A surface that sets oily side chains right beside positive charges poses a double problem: a binder has to cover the nonpolar patch without stranding those charges away from water or a partner. The site considered here, on a RelE/StbE family mRNA interferase toxin from a Bacteroidota type II toxin-antitoxin system, is such a surface, built mainly from two helices, the loop between them and a neighboring strand.

The target sequence is: MGKYKLTFSSKFKKDFKKHQYNPKEVSALMDILGLLTDGGAQAIPDKFKAHKLLGNYKGLWECHVLPDLLLIWDQEDVPFKEIHLIRLGTHSQLFY

The starting binder is an antibody Fv: VH: QVQLQQPGAELVKPGASVKLSCKASGYTFDFGMMHWVKQRPGRGLEWIGRIDNDDGETKYNEKFKSKATLTVDKPSSTAYMQLSSLTSEDSAVYYCARREFLGFGLLDYWGQGTTVTVSS VL: QAVVTQESALTTSPGETVTLTCRSSTGAVTDDHFPNWVQEKPDHLFTGLIGGLNRRMPGVPARFSGSLIGNKAALTITGAQTEDEAIYFCALLYKEDWVFGGGTKLTVL

Modelled complex:
Amino acid sequence: MGKYKLTFSSKFKKDFKKHQYNPKEVSALMDILGLLTDGGAQAIPDKFKAHKLLGNYKGLWECHVLPDLLLIWDQEDVPFKEIHLIRLGTHSQLFY
Amino acid sequence: QVQLQQPGAELVKPGASVKLSCKASGYTFDFGMMHWVKQRPGRGLEWIGRIDNDDGETKYNEKFKSKATLTVDKPSSTAYMQLSSLTSEDSAVYYCARREFLGFGLLDYWGQGTTVTVSS
Amino acid sequence: QAVVTQESALTTSPGETVTLTCRSSTGAVTDDHFPNWVQEKPDHLFTGLIGGLNRRMPGVPARFSGSLIGNKAALTITGAQTEDEAIYFCALLYKEDWVFGGGTKLTVL
């Protein structure tokens, strides 16, 4: 299977800075990013509840990195496998 | 391959200022942070501060807050540290070290260091 | 002001397991301190080995491992080799400030 190229938005960068010194959150995030690199949304185990979003984020993917830490990304499979990280945060941070 | 290039030596007079450079190559400069570290013989390593290469945000060790100023020049992929009001206490080897933005805080690649000698 | 303390020197032999420790003056070391380990070889050749407690940099030999032992961060070299003779620094994060230990000179005889 082809690997995905990861990029991230400036909003994702700002979101990550709020979490960068939390070792449990960083560890969980980096594990998920490894899975995304290897196989995209399809590589995410069911317990992380990967799914497509509606509303303001229609067409984007979300999963639960931790119970109240969400990752939102855009996934393109053609012409190249790419994942663009959009947001990272709690429900209230991302959906308020 | 990641490389951080620093000049080998700077000889400066007390009371003057010096601007040390750290030219990065082999990775996307804007996705990282640059840390600066001081080494004196027998004194180990002291963390001076770091700068986000993308937006210029800095954090300083309080001990160095009035001594060091960190900047970046994104087009040349170069980080700078200016040391002001030099005294003999500032004679040391100064390293730049890279930290990737996403990750566990590891200072994975280091420059070879610039030896600053403050002499009258 | 936090002080990070390491053994000043340790001696081991090729094939032996050696453990270097990193103690915080503020209390127990935890993964919140993001323990980092850096190797210095002659002529100021610094290389990052381990960050975030136990995360090995790509290309670092598997014989290097990071852990918490008691109240300290630890670097364990399982099956030391002669090229592992170096000075090893730990660094601990206190909020957003890094504090380095004094370094451990490892001799491999």

Binder residues carry H: or L: for the heavy or light chain and are numbered sequentially along each, while residues without a prefix belong to the target. All structures and binding effects here are computed, and none has been tested by experiment. Each step is compared with the parent, the best design so far.

Would L:F34L hurt binding, given that this CDR-L1 phenylalanine rests against Y21, N22, P23 and V26? Yes, it is predicted to hurt, and the parent stays. Leucine reaches only P23, which suggests that it takes the broad ring to span the target's loop and the start of the next helix.

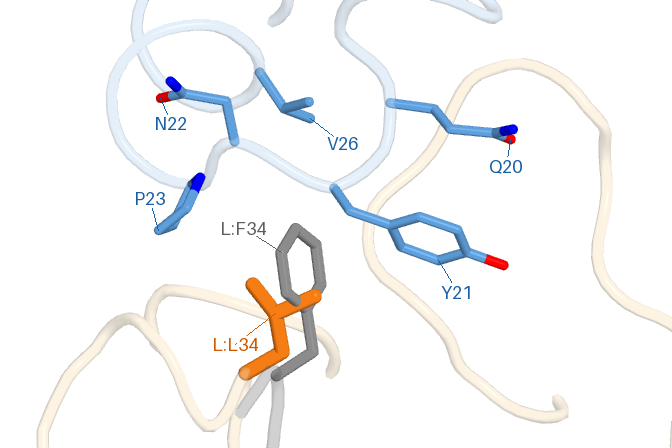
L:F34L is shown near Y21, N22, P23 and V26, with the old side chain gray, the new one orange and target residues blue. In every panel, a dashed line is a polar contact in that particular model; the text follows the consensus of the predictions, so the two can differ.

Does the binder attach better after H:F101E/H:L102Y/L:F34D/L:E96V? In CDR-H3, H:F101 lies against F8, K13, F16 and K17, and H:L102 against F8, F12, F16 and M30. L:F34 covers the loop, and L:E96 in CDR-L3 meets Y21. No, it is predicted to attach far less well, and the set is dropped. The binder cannot be placed reliably on the target. Burying two carboxylates in place of rings is a plausible cost, though no single substitution can be blamed.

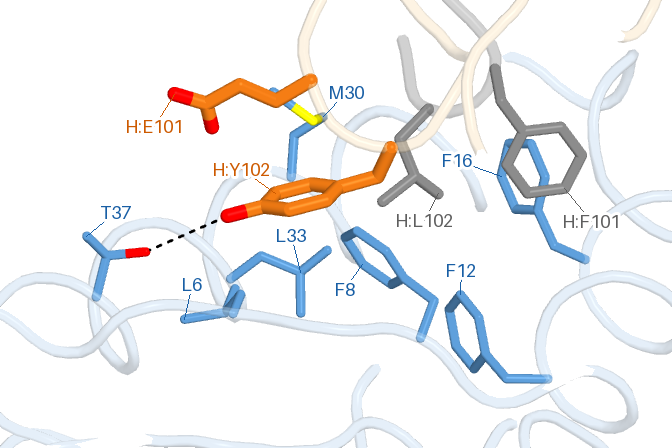
H:L102Y and H:F101E are shown with target residues including F8, F12, F16 and M30.

What verdict describes the expected effect on binding of H:F101R, which replaces the ring lying among F8, K13, F16 and K17? Decline, and a large one, so phenylalanine stays. Again no trustworthy bound arrangement emerges. Arginine probably suffers twice, bringing charge to an aromatic patch and facing repulsion from two lysines.

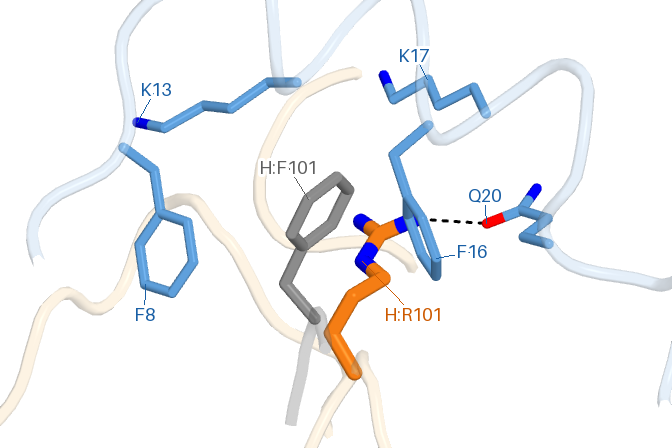
H:F101R is shown with F8, K13, F16 and K17.

How would you characterise the outcome of H:F104R, at a CDR-H3 ring that covers V26, S27 and M30? Predicted binding is impaired, and the parent is kept. Arginine holds on to M30, hydrogen bonds to the S27 backbone and forms a salt bridge with the target's D31, but leaves V26. These polar gains may not repay the cost of stripping water from a charged group.

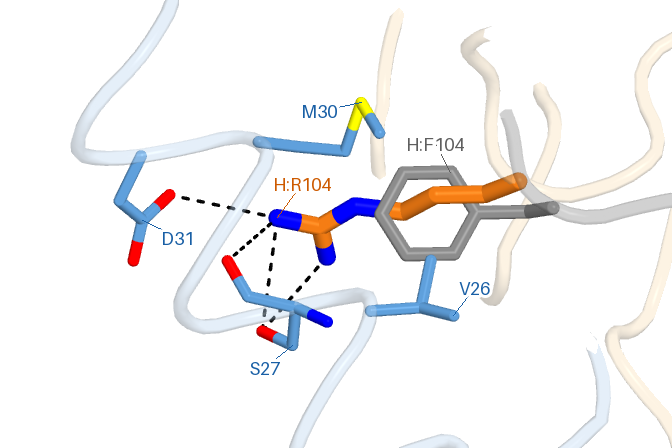
H:F104R is shown with the target's V26, S27, M30 and D31.

Would H:D52E/L:D32F/L:F34V/L:E96W weaken the binder's hold? H:D52 in CDR-H2 pairs with K13 and K17, L:D32 touches P23, L:F34 spans Y21 to P23 and V26, and L:E96 meets Y21. Yes, a weaker hold is predicted, and none is retained. H:E52 pairs only with K17, L:V34 has no lasting contact, and H:R99 loses its hydrogen bond to Q20. These losses apparently outweigh the new rings against N22, P23 and Y21 and an added bond from L:R55 to the S27 backbone.

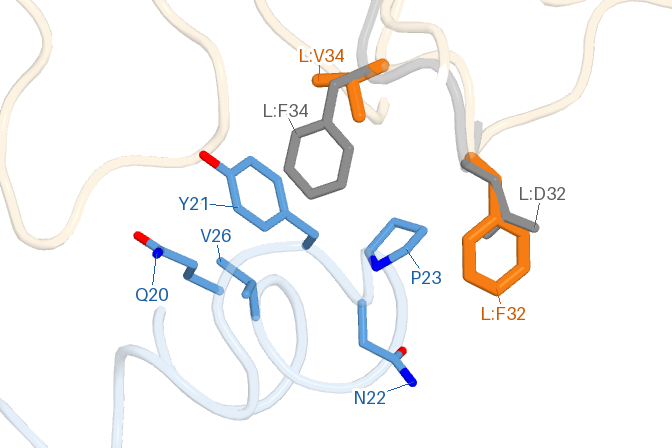
L:F34V and L:D32F are shown with Y21, N22, P23 and V26.

Does the binder attach better with H:D52G, which replaces the aspartate between K13 and K17? No, modelled attachment is far poorer, and aspartate stays. Glycine makes neither salt bridge, and the light chain loses contacts from L:D32 to P23 and from L:F34 to N22. H:D54 picks up K17 and H:F31 reaches K13, but these seem a poor exchange for a carboxylate at this particular spot.

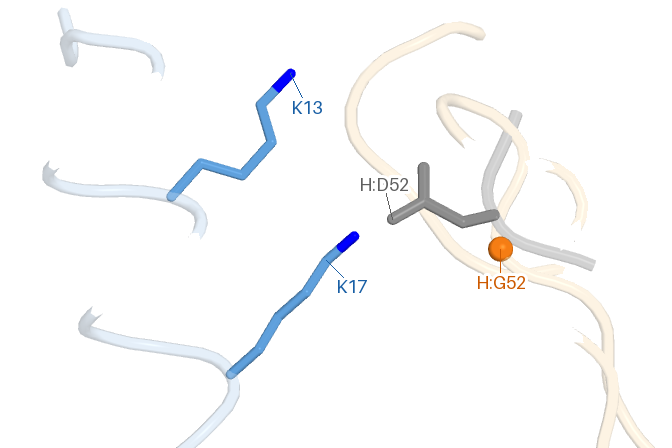
H:D52G is shown with K13 and K17.

What binding change is predicted for H:F104H, at the ring over V26, S27 and M30? None, or close to it, so the parent stands. Histidine keeps only the M30 contact. Since arginine also keeps M30 yet fares worse, a flat, mostly neutral ring may matter more here than reaching every neighbor.

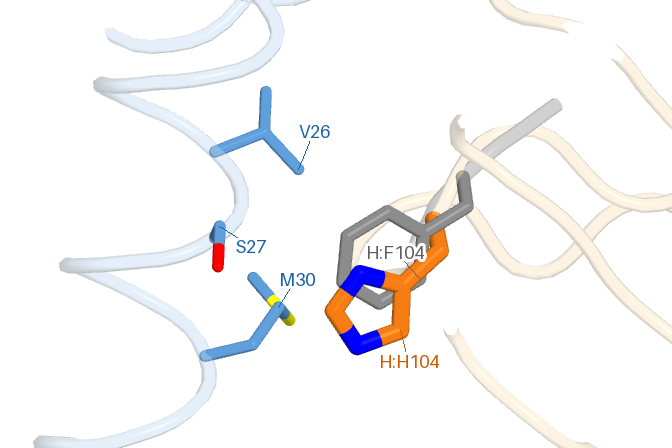
H:F104H is shown with V26, S27 and M30.

What is the binding outcome of H:M33Y, at a CDR-H1 methionine that only grazes K17 and Q20? Predicted binding improves, and this design becomes the parent. Tyrosine forms a hydrogen bond with Q20. Its rigid ring probably presents the hydroxyl to the glutamine, turning a marginal contact into a specific one.

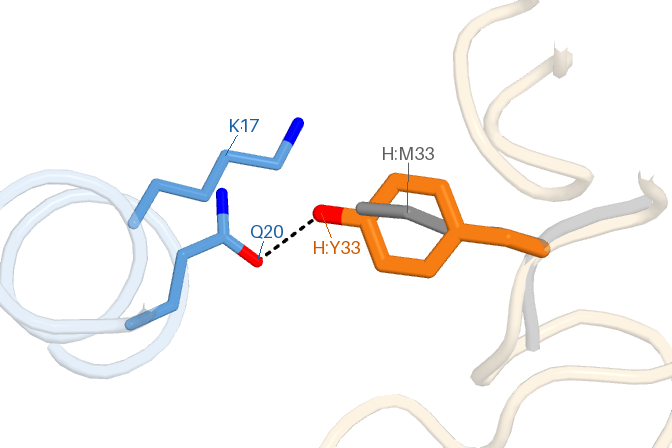
H:M33Y is shown with K17 and Q20.

Would L:D31E hurt, when this CDR-L1 aspartate touches P23 and pairs with K24 in the new parent? No, no real effect is predicted, and it is not adopted. Glutamate keeps P23 but loses the salt bridge, which may be too exposed to water to be worth much.

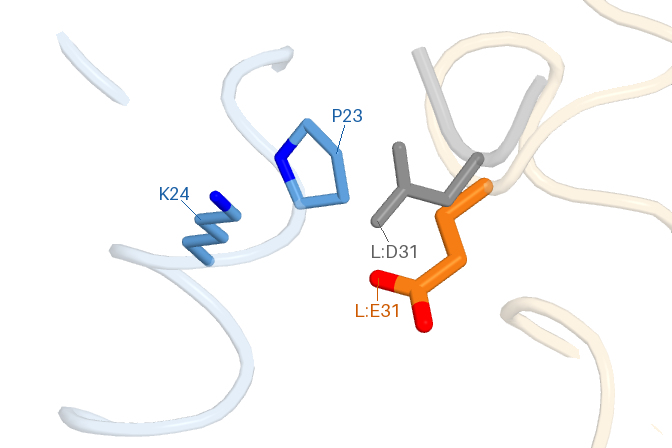
L:D31E is shown with P23 and K24.

Is attachment better after H:F101L, at the ring that meets F8, K13, F16 and K17? No, it is computed to be about as before, and phenylalanine remains. Leucine gives up K17 but retains the others. Set beside the arginine result, this suggests that the position needs nonpolar bulk more than aromaticity.

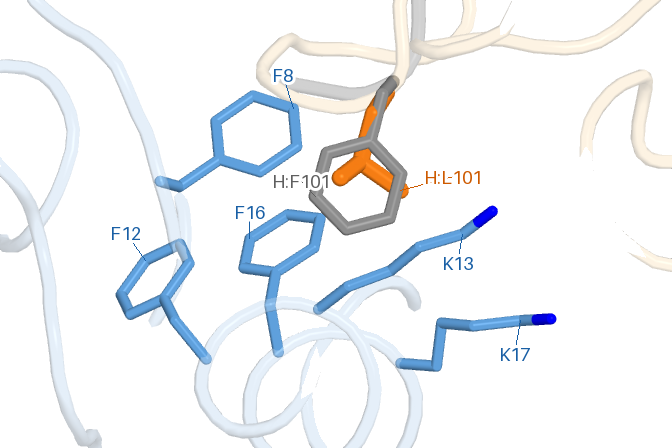
H:F101L is shown with F8, F12, K13, F16 and K17.

Which verdict sums up the predicted consequence of L:E96L, at the glutamate lying against Y21? None, essentially, and the parent is unchanged. Leucine lies against Y21 too, so the contact probably depends on side-chain carbons and little on charge.

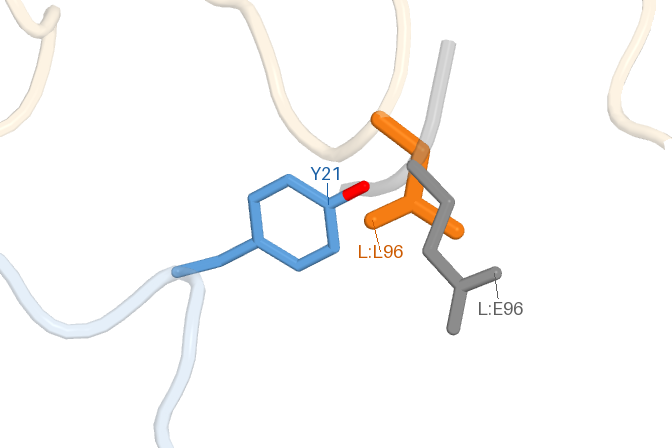
L:E96L is shown with Y21.

How does binding fare with H:F31D/H:R99Q/H:F104Y/H:G105P? In the parent, H:F31 touches F8, H:R99 hydrogen bonds to Q20 and Y21, H:F104 covers V26, S27 and M30, and H:G105 has no stable partner. Binding is predicted to improve, and all four pass into a new parent. H:D31 and H:Y104 keep their predecessors' contacts, H:Q99 merely brushes Y21, and H:P105 settles against that tyrosine. H:L102 now also reaches L33, while L:F34 leaves N22 and L:R55 loses its salt bridge to the target's D31. Proline may stiffen CDR-H3, and a more negative binder may suit the nearby lysines, but the credit cannot be divided.

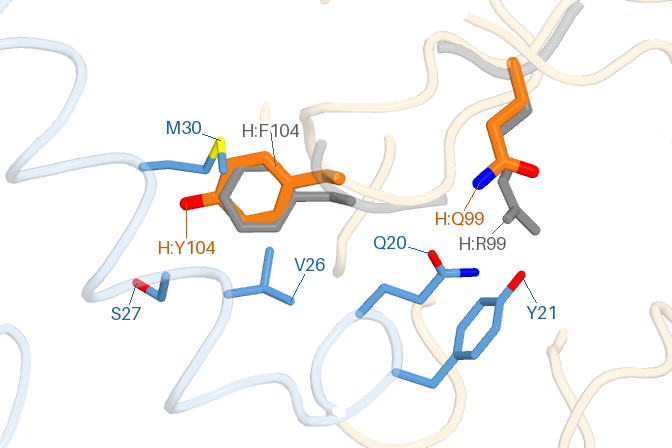
H:F104Y and H:R99Q are shown with Q20, Y21, V26, S27 and M30.

Would L:D31E do harm in this parent, where the aspartate touches only P23? No, predicted binding is about the same, and aspartate is kept. Glutamate also meets P23, so the length of the acid appears unimportant.

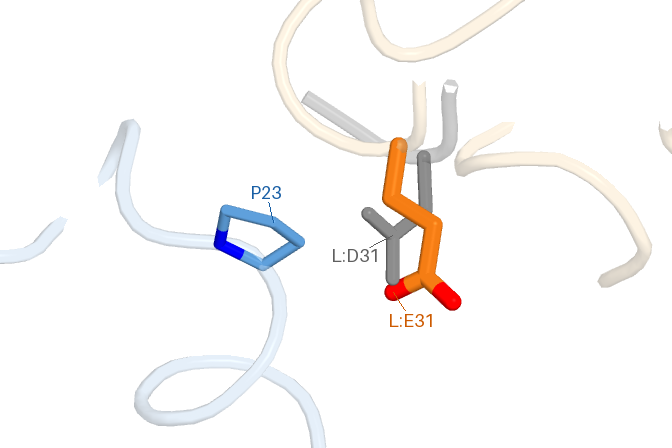
L:D31E is shown with P23.

Does H:Y33F/H:D52F/H:D54E/H:P105K make the binder attach better? Beforehand, H:Y33 bonds to Q20, H:D52 pairs with K13 and K17, H:D54 pairs with K13, and H:P105 rests on Y21. No, it is expected to attach less well, and the set is discarded. H:F33 loses the hydrogen bond, and H:F52 touches both lysines without balancing their charge. H:L102 slips off M30 and L33, and H:F101 off K17. New bonds from H:E54 to S10, H:K105 to Q20 and H:D31 to K13 seemingly fail to compensate.

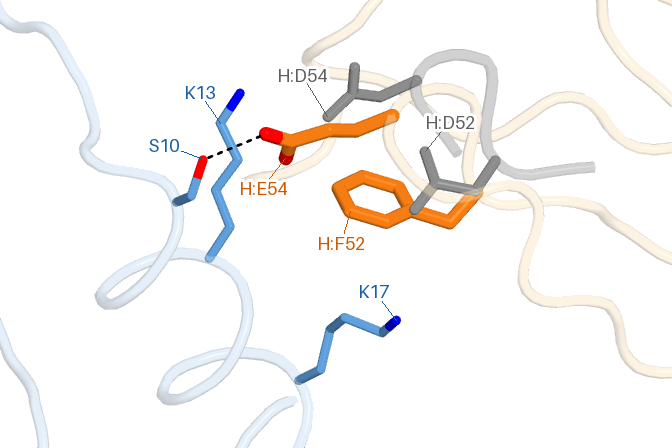
H:D52F and H:D54E are shown with S10, K13 and K17.

What word fits the modelled binding effect of H:Y33K/H:D54E/H:D55E/H:F101L? The first three old residues engage Q20, K13 and K17 respectively, and H:F101 sits among F8, F16 and both lysines. Decline, so the parent holds. H:K33 still bonds to Q20 and H:E55 to K17, but H:E54 only skims the lysines and H:L101 keeps just K13. Salt bridges from H:D52 to K13 and H:E57 to K17 vanish, although H:D31 and L:R55 gain polar contacts. Because H:F101L alone is tolerated in an earlier parent, the cost likely comes from the other substitutions or the combination, perhaps from lysine disturbing the acidic cluster.

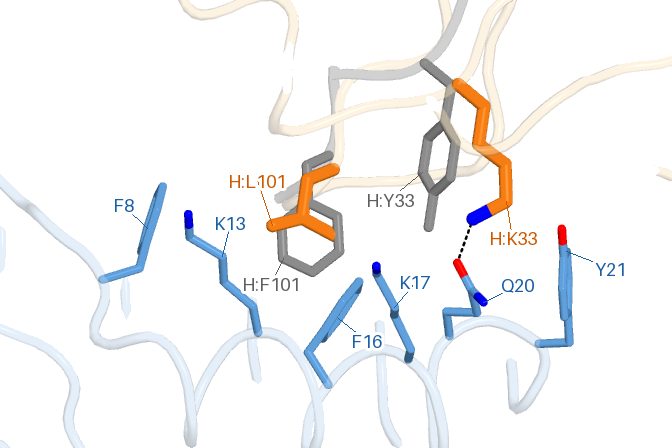
H:F101L and H:Y33K are shown with F8, K13, F16, K17 and Q20.

Would L:R55K loosen the binder, given that this CDR-L2 arginine hydrogen bonds to S27? No, little effect is expected, and arginine stays. Lysine makes no persistent contact, which implies that the bond to S27 contributes little.

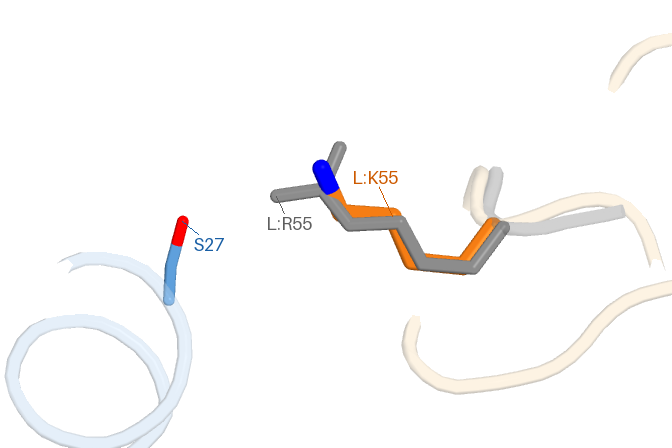
L:R55K is shown with S27.

Would H:Y33S/H:F101Q/L:D31Y/L:E96F hurt binding? H:Y33 bonds to Q20, H:F101 meets F8, K13, F16 and K17, L:D31 touches P23, and L:E96 touches Y21. Yes, it is predicted to hurt badly, and the parent is retained. H:S33 no longer reaches Q20 and H:Q101 keeps only F8, while L:Y31 shifts to S27 and L:F96 stays on Y21. H:D52 loses K13, H:E57 loses K17 and L:F34 loses Y21, though H:D31 gains K13 and H:R50 gains Y21. Earlier steps make the two heavy-chain substitutions the likelier causes, but neither is tested alone.

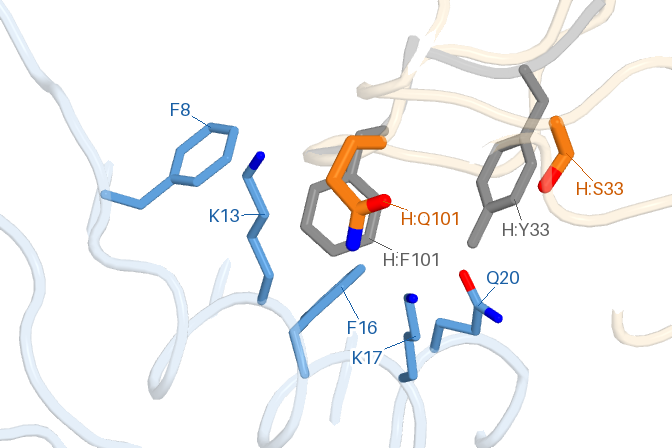
H:F101Q and H:Y33S are shown with F8, K13, F16, K17 and Q20.

The best design overall carries H:F31D/H:M33Y/H:R99Q/H:F104Y/H:G105P. It is predicted to bind far better than the starting Fv, with a confidently modelled interface.

Its sequence is: VH: QVQLQQPGAELVKPGASVKLSCKASGYTFDDGYMHWVKQRPGRGLEWIGRIDNDDGETKYNEKFKSKATLTVDKPSSTAYMQLSSLTSEDSAVYYCARQEFLGYPLLDYWGQGTTVTVSS VL: QAVVTQESALTTSPGETVTLTCRSSTGAVTDDHFPNWVQEKPDHLFTGLIGGLNRRMPGVPARFSGSLIGNKAALTITGAQTEDEAIYFCALLYKEDWVFGGGTKLTVL

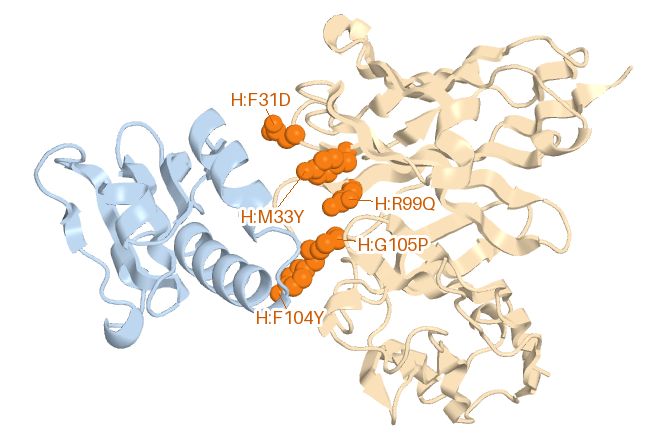
The whole final complex is shown with the target pale blue, the binder pale orange and the side chains that differ from the start as orange spheres.

For this target, the predictions favor a nonpolar CDR-H3 tip flanked by acids. H:101 suits phenylalanine or leucine against F8 and F16, next to H:L102, which extends to F12, M30 and L33 but is never varied alone. H:104 accepts phenylalanine, histidine or tyrosine over M30. K13 and K17 call for the carboxylates of CDR-H2, with the clearest evidence for H:D52. Along the target's loop, the favored residues are a tyrosine at H:33 to bond with Q20 and a phenylalanine at L:34 to cover Y21 and P23. H:D31, H:Q99, H:Y104 and H:P105 are supported as an improvement only together, while L:31, L:55 and L:96 tolerate the single substitutions tried.

The predictions argue against arginine at H:101 or H:104, a smaller side chain at L:34, and removing the acid at H:52. They also caution against giving up nonpolar cover or a well-placed salt bridge for extra polar contacts elsewhere.